Designing a small binder for ferrous iron transport protein A

How does a small protein hold on to a surface that is partly greasy and partly charged? The site on ferrous iron transport protein A from Eubacteriales spreads across helices, strands and loops, mixing phenylalanine, valine and isoleucine with arginine, lysine and glutamate. A binder has to displace water from this surface and offer something in return.

The target sequence is: MQSLWEMKVGESGTVKWMMGNSVVMEFLRRHEIKEGNLIRVFQKGKSGVIAGIGNRRFAIAGEVAERIKI

The starting design, a minibinder of 77 residues, is: QNNNERVPFNWPFIIPGLKDKKEAEAAKDRIVKKLKELDPSLKLLGVEYVKTKKGVTVLFEVYAKVSDKDVLEVFDQ

The two are predicted to dock like this:
């Protein structure tokens, strides 16, 4: 089982499912981070990742990224 | 887009697991301040604080001319 947090820089994957607080999940979905979308990791740090879908990019803490299954 | 290239962009941030709203606001303020040093015209578009099982999560969005690398460095401290 792989999450967004475990992806390598440059790797892409399709979001299979997500779980967590509904307000946080709605924020993610509003920014196109949702089931079925192709997400790519652009950079990875100690506590978070820079990821993107299409032309959109976001800074996602590792704890949240762990809840986004690829 | 080149990860070192600074172009104007919407940047949503999700920072979970903070002790309380005061700590969450401080985390957001720290990031916003550092990004403003890189782009003084930065616009804070919205802020939301959410109590979750693990503490307070701050969700915020800025519009700024900063690179992917700039954002990651600020995010990681």
């Amino acid at each position: 089982m792989q999450s967004l947090w475990e992806m390598k820089v440059g790797e892409s994957g399709t979001v299979k499912w997500m779980m967590g607080n509904s307000v946080v999940m709605e924020f993610l979905r509003r920014h196109e981070i949702k089931e079925g979308n192709l997400i790519r990791v652009f950079q990875k740090g100690k506590s978070g990742v820079i990821a993107g879908i299409g032309n959109r990019r976001f800074a996602i803490a590792g704890e949240v990224a762990e809840r986004i299954k690829i | 887009q080149n990860n070192n290239e600074r172009v104007p962009f919407n940047w949503p941030f999700i920072i979970p697991g903070l002790k309380d709203k005061k700590e969450a606001e401080a985390a957001k303020d720290r990031i916003v301040k550092k990004l403003k040093e890189l782009d003084p015209s930065l616009k804070l578009l919205g802020v939301e604080y959410v109590k979750t099982k693990k503490g307070v999560t701050v969700l915020f969005e800025v519009y700024a001319k900063v690179s992917d690398k700039d954002v990651l460095e600020v995010f990681d401290q």

All structures and binding effects here are inferred by computation, and none has been measured.

In the starting model, the binder's first strand lies along target Arg57 to Ala59. Its second and third strands cover the target helix bearing Val23, Val24 and Phe27, while its second helix rests against target Ile50 and the nearby loop. Each round mutates the binder, starting from the best design so far, and is compared with that design.

Would you rate Lys69→Arg as positive, negative or null for predicted affinity? Null, most likely. Binder position 69, on the second helix, only grazes target Gln43 with either side chain, and the charge stays positive. A salt bridge appears elsewhere, between binder Glu48 and target Arg30, without evident benefit. The starting design stays.

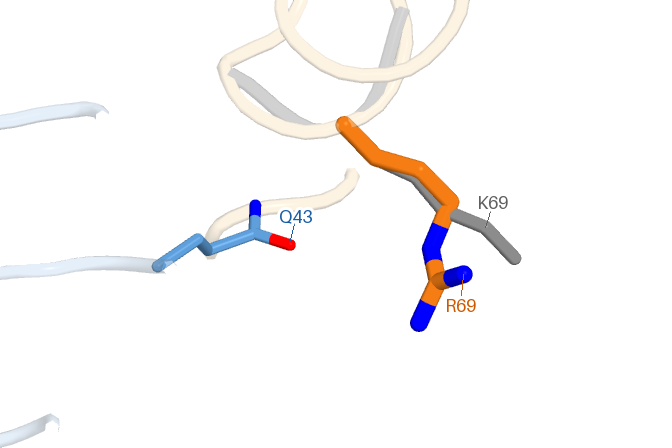
Lys69→Arg beside target Gln43, with the old side chain gray, the new one orange and target residues blue. In every panel, a dashed line is a polar contact in that particular model; the text follows the consensus of the predictions, so the two can differ.

Is binding lost with Lys69→Ala/Asp76→Met? No, it is predicted to be preserved. Binder Ala69 remains at the margin of target Gln43. Near the end of the same helix, Asp76 hydrogen-bonds to the backbone of target Lys46 and Ser47, whereas methionine lies against target Gly45, Ser47 and Gly48. Packing may roughly compensate for the lost bonds. Neither mutation is kept.

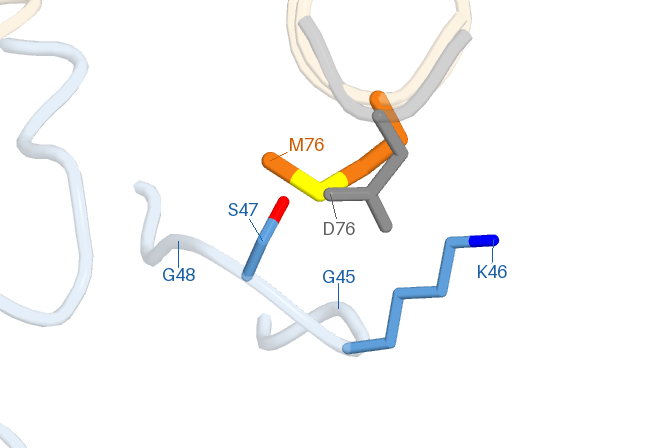
Asp76→Met beside target Gly45, Lys46, Ser47 and Gly48.

How would you classify the effect of Asp68→Asn on affinity: enhancing, neutral or detrimental? Strongly enhancing, by prediction. This second-helix residue keeps its contact with target Ile50 but gives up a salt bridge to target Arg57. Meanwhile, binder Asn3 gains a hydrogen bond to the backbone of target Phe42, the backbone of binder Lys69 bonds to target Gln43, and binder Glu48 again pairs with target Arg30. A neutral amide may be cheaper to bury beside isoleucine than a carboxylate, which holds water tightly. Asn68 is carried forward.

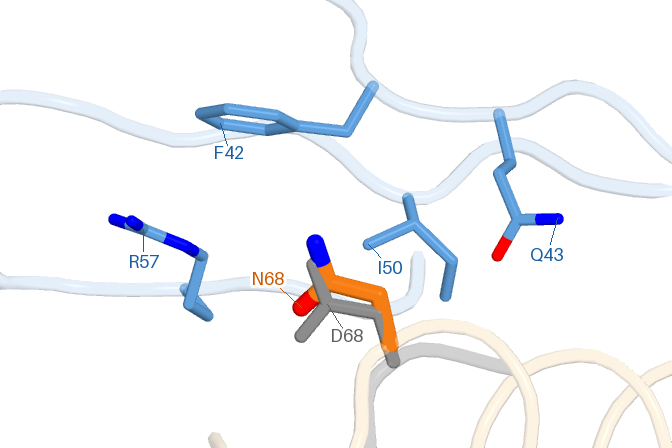
Asp68→Asn among target Phe42, Gln43, Ile50 and Arg57.

Is this binder improved by Leu59→Lys? It appears not; modelled binding worsens sharply. Leucine on the binder's third strand covers target Val24 and Phe27, while lysine keeps only Phe27. The salt bridge from binder Lys54 to target Glu63 also disappears. The likely cost is placing a charge on a nonpolar patch, and Leu59 stays.

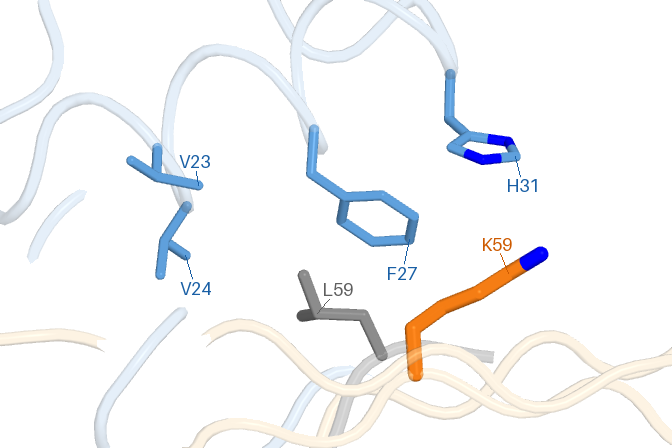
Leu59→Lys facing target Val23, Val24, Phe27 and His31.

Does Val50→Phe/Leu59→Arg make the binder bind better? No, it is predicted to bind far worse. Binder Val50, on the second strand, normally touches target Val23, beside the patch under binder Leu59. The mutant cannot be placed reliably on the target, so its contacts are unknown. Charge at 59 is again a suspect, though bulk at 50 could contribute. Both are discarded.

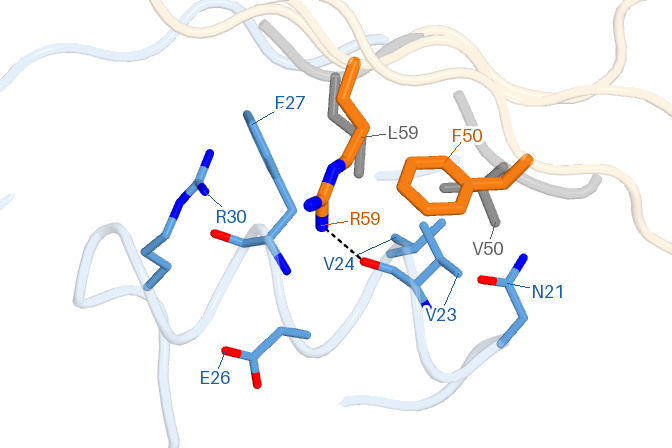
Val50→Phe/Leu59→Arg with target residues including Val23, Val24, Phe27 and Arg30.

Would choosing Phe60→Tyr give you a better binder than you have now? No, a worse one is expected. Either ring at this third-strand position only brushes target Phe27, yet the backbone hydrogen bond between binder Pro12 and target Ala59 is lost. The added hydroxyl may disturb the binder's own packing and shift its first strand. Phe60 stays.

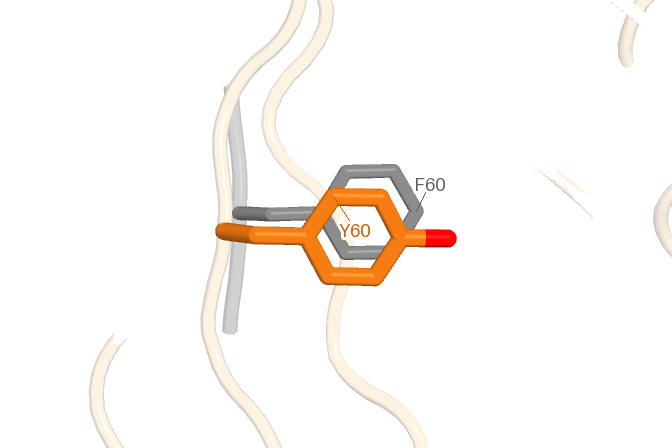
Phe60→Tyr, with no target residue close enough to be drawn.

Is Phe13→Leu/Glu61→His positive, negative or null for affinity? Negative, most likely, and by a large predicted margin. Binder position 13, on the first strand, still meets target Ala59, and position 61, on the third, still meets target His31. Farther away, binder Asn3 switches its hydrogen bond from target Phe42 to Gln43, and binder Phe9 leaves target Asn55. The local contacts do not explain the drop or single out either mutation. The pair is dropped.

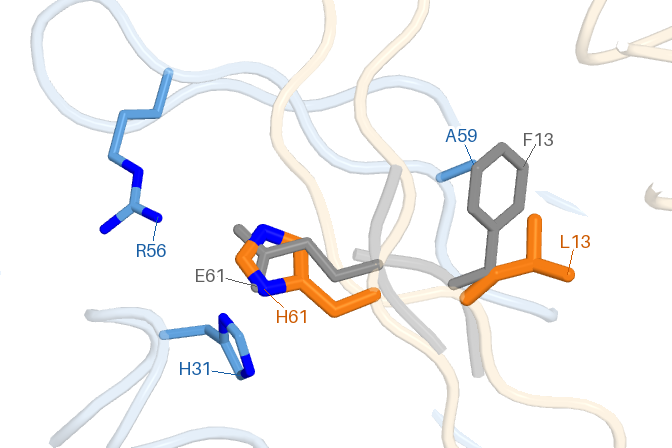
Phe13→Leu/Glu61→His with target His31, Arg56 and Ala59.

Does binding suffer with Phe60→Tyr/Phe75→Tyr? Yes, computed binding declines steeply. Binder Phe75, on the second helix, nestles against target Gly48, Ala59, Ile60 and Ala61, but the mutant has no dependable bound arrangement. Tyr60 alone does less harm, which suggests that a hydroxyl at 75 adds a penalty, perhaps for lack of room or a polar partner. Both phenylalanines remain.

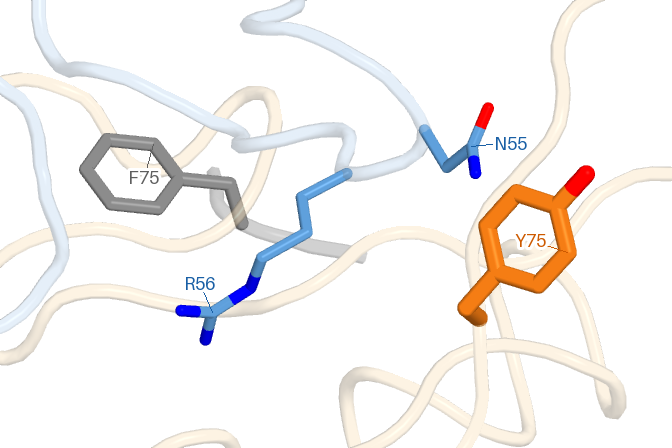
Phe75→Tyr with target Asn55 and Arg56, the old binder laid onto the new pose.

Would you call Asn68→Ser enhancing, neutral or detrimental? Detrimental to predicted affinity. Binder Ser68 makes a backbone hydrogen bond to target Gln43 but no longer reaches target Ile50. The bonds from binder Asn3 to target Phe42 and binder Lys69 to target Gln43 also go. Being uncharged seems insufficient here; the reach of asparagine probably matters too, and it stays.

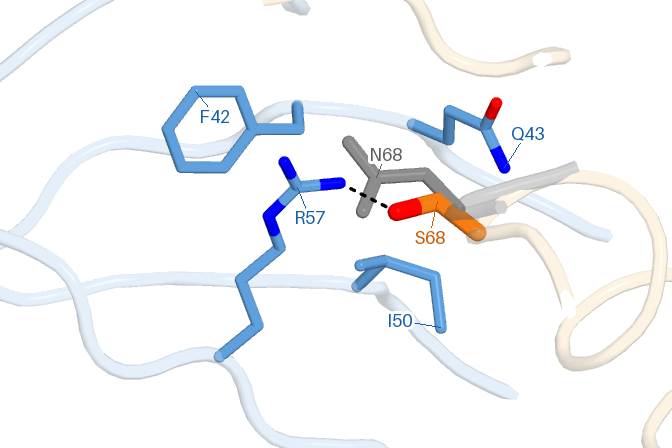
Asn68→Ser among target Phe42, Gln43, Ile50 and Arg57.

Is the design improved by Trp11→Phe/Leu72→Lys? It appears not; predicted binding worsens. On the binder's first strand, the smaller ring still touches target Ile50, Arg57 and Phe58. On its second helix, lysine follows leucine along target Gln43, Lys44, Gly45 and Ile50. Binder Asn68 gains contacts with target Phe42 and Arg57, while binder Lys69 and Asp76 lose hydrogen bonding. Phenylalanine may bury less surface than tryptophan, but this round cannot separate the mutations. The pair is set aside.

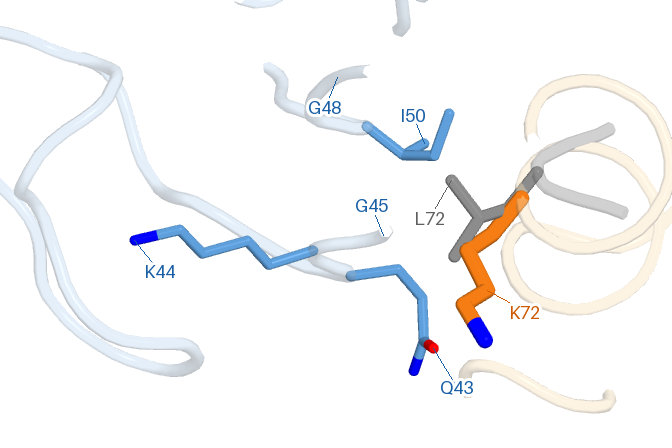
Leu72→Lys beside target Gln43, Lys44, Gly45, Gly48 and Ile50.

Does Lys54→Tyr make the binder hold the target better? No, it binds worse in the model. Lysine in this binder loop forms a salt bridge with target Glu63, despite the like charge of target Arg67 nearby. Tyrosine loses that partner and scarcely reaches Arg67, so relieving the repulsion apparently fails to repay the loss. Lys54 stays.

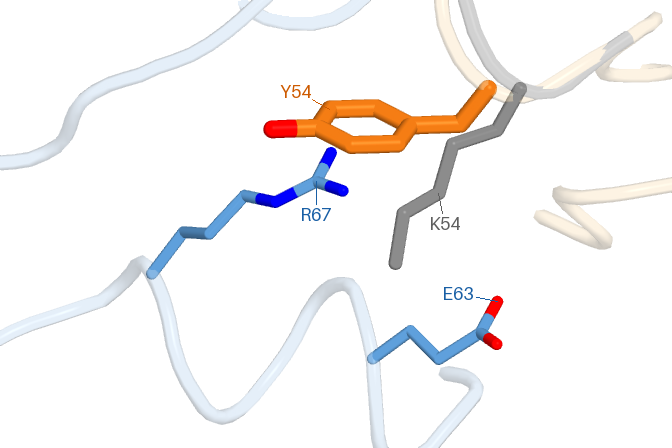
Lys54→Tyr near target Glu63 and Arg67.

Would ordering Asn3→Tyr get you a better binder? No, the prediction is a worse one. Tyrosine in the binder's opening loop still leans on target Gln43 but lacks asparagine's hydrogen bond to the backbone of target Phe42. New bonds from binder Asn68 to target Gln43 and Arg57 do not rescue it. The short amide probably fits that backbone better, and it is retained.

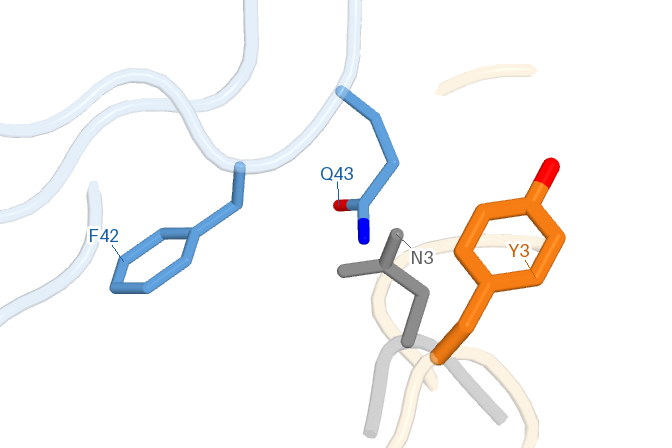
Asn3→Tyr beside target Phe42 and Gln43.

How does Lys54→Thr rate for predicted affinity: positive, negative or null? Null, most likely. Threonine replaces the salt bridge to target Glu63 with a hydrogen bond and close packing, and it carries no charge to repel target Arg67. Set beside the tyrosine result, this suggests that engaging Glu63 matters more than being positive. With no gain, the binder keeps Lys54.

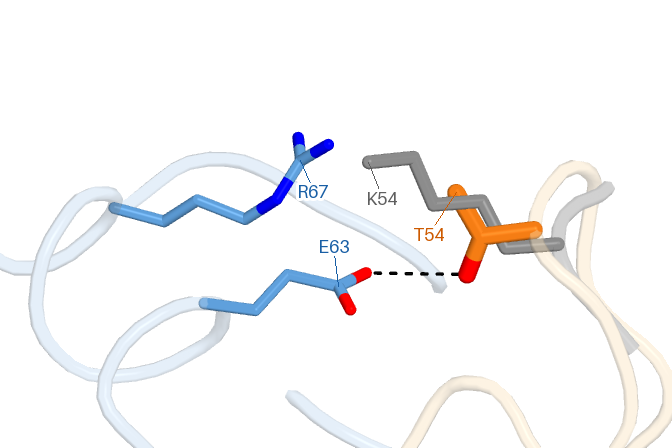
Lys54→Thr near target Glu63 and Arg67.

Is binding lost with Ile14→Val/Leu72→Lys? No, a gain is predicted. Valine on the binder's first strand gives up isoleucine's contact with target Leu28, keeps target Phe27 and Val64, and forms backbone hydrogen bonds with target Ala59 and Ala61. The smaller side chain may let the strands draw together. Binder Lys72 keeps leucine's neighbors, with much the same surrounding changes as in its unfavorable pairing with Phe11. That hints at a role for valine, though neither mutation is tested alone. Both are carried forward.

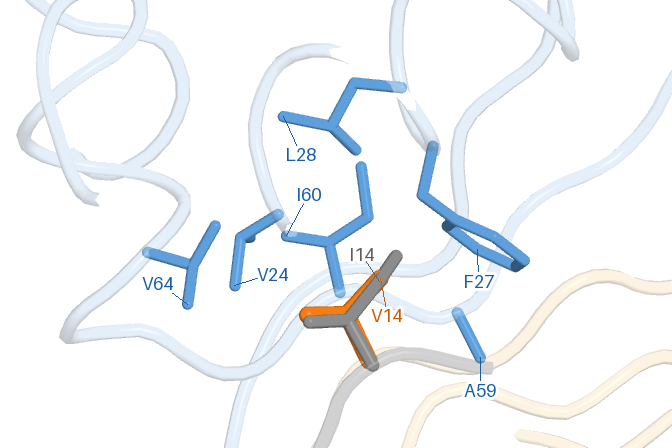
Ile14→Val among target Val24, Phe27, Leu28, Ala59, Ile60 and Val64.

Is the effect of Phe9→Pro/Lys72→Tyr enhancing, neutral or detrimental? Severely detrimental to computed affinity. Binder Phe9 rests on target Asn55 and Arg57, whereas proline finds no lasting contact. Binder Tyr72 touches the same residues as lysine, but binder Asn3 loses its hold on target Phe42 and Gln43. Proline may distort the start of the first strand, or tyrosine may crowd its neighbors. Neither is kept.

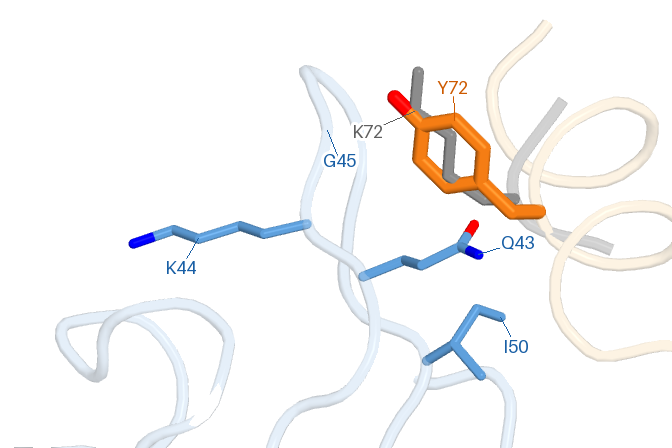
Lys72→Tyr beside target Gln43, Lys44, Gly45 and Ile50.

Is the best design so far improved by Phe60→His? It appears not; predicted binding falls a long way. Histidine, like phenylalanine, hardly meets target Phe27. Yet binder Glu48 loses its salt bridge to target Arg30, binder Asn68 its bond to target Arg57, and binder Phe75 its contact with target Ala59. As with tyrosine, a more polar ring may unsettle the fold behind the interface. Phe60 stays.

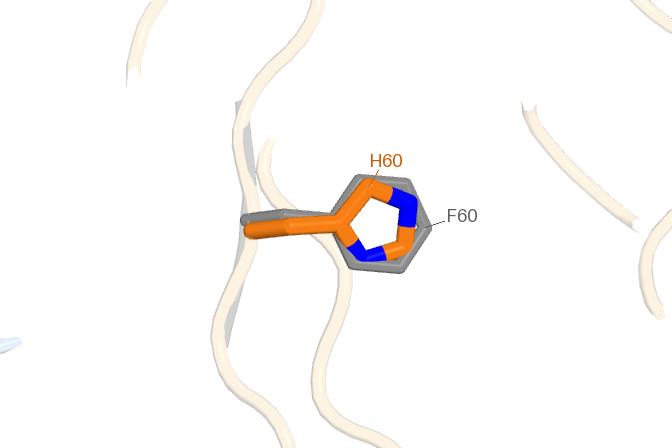
Phe60→His, with no target residue near enough to appear.

Does Pro12→Ile make the binder bind the target better? Yes, predicted binding goes up. Isoleucine preserves proline's packing against target Phe27, His31 and Phe58 and its backbone bond to target Ala59. It also bonds to the backbone of target Arg57, as binder Asn10 now does. Proline has no backbone NH to donate, so replacing it plausibly extends the pairing of the strands, outweighing losses such as the contact of binder Val14 with target Phe27. Ile12 is kept.

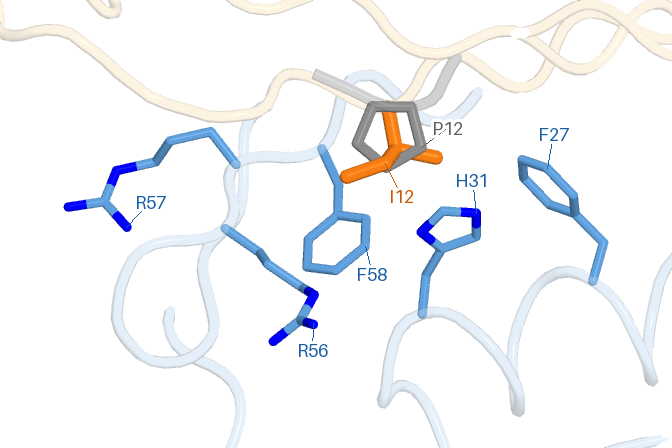
Pro12→Ile among target Phe27, His31, Arg56, Arg57 and Phe58.

The best design overall carries Pro12→Ile/Ile14→Val/Asp68→Asn/Leu72→Lys. It is predicted to bind far better than the starting design, and its interface is modelled with confidence.

Its sequence is: QNNNERVPFNWIFVIPGLKDKKEAEAAKDRIVKKLKELDPSLKLLGVEYVKTKKGVTVLFEVYAKVSNKDVKEVFDQ

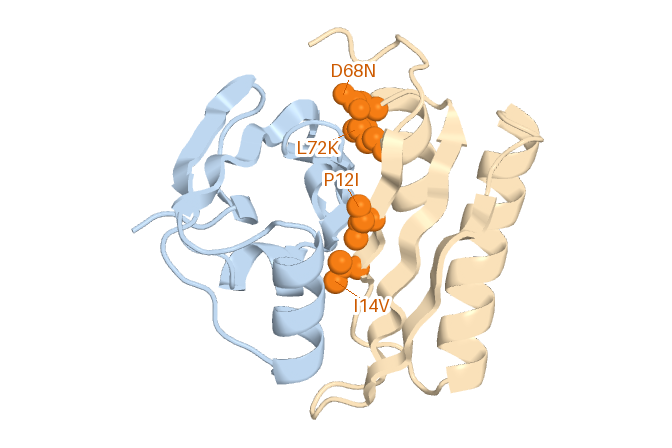
The final complex, with the target pale blue, the binder pale orange and side chains that differ from the start as orange spheres.

What, then, does this target want from a binder? The predictions favor a strand that pairs, backbone to backbone, with target Arg57, Ala59 and Ala61. Binder positions 10, 12 and 14 supply that pairing, with branched nonpolar side chains at 12 and 14, while aromatic Phe9 and Trp11 cover the adjacent surface. On one flank, binder Val50 and Leu59 match the greasy patch of target Val23, Val24 and Phe27. On the other, binder Phe75 lies against target Ala59 to Ala61, and binder Val71 and Lys72 cover target Ile50.

Among the polar positions of the binder, the predictions favor asparagine at 68 over aspartate or serine, asparagine at 3 to reach the target backbone, and a partner for target Glu63 at 54, either lysine or threonine. They disfavor positive charge at 59, proline at 12 and more polar rings at 60, even though that residue hardly meets the target. Proline at 9 and tyrosine at 75 also look risky, although each is tested only alongside another mutation.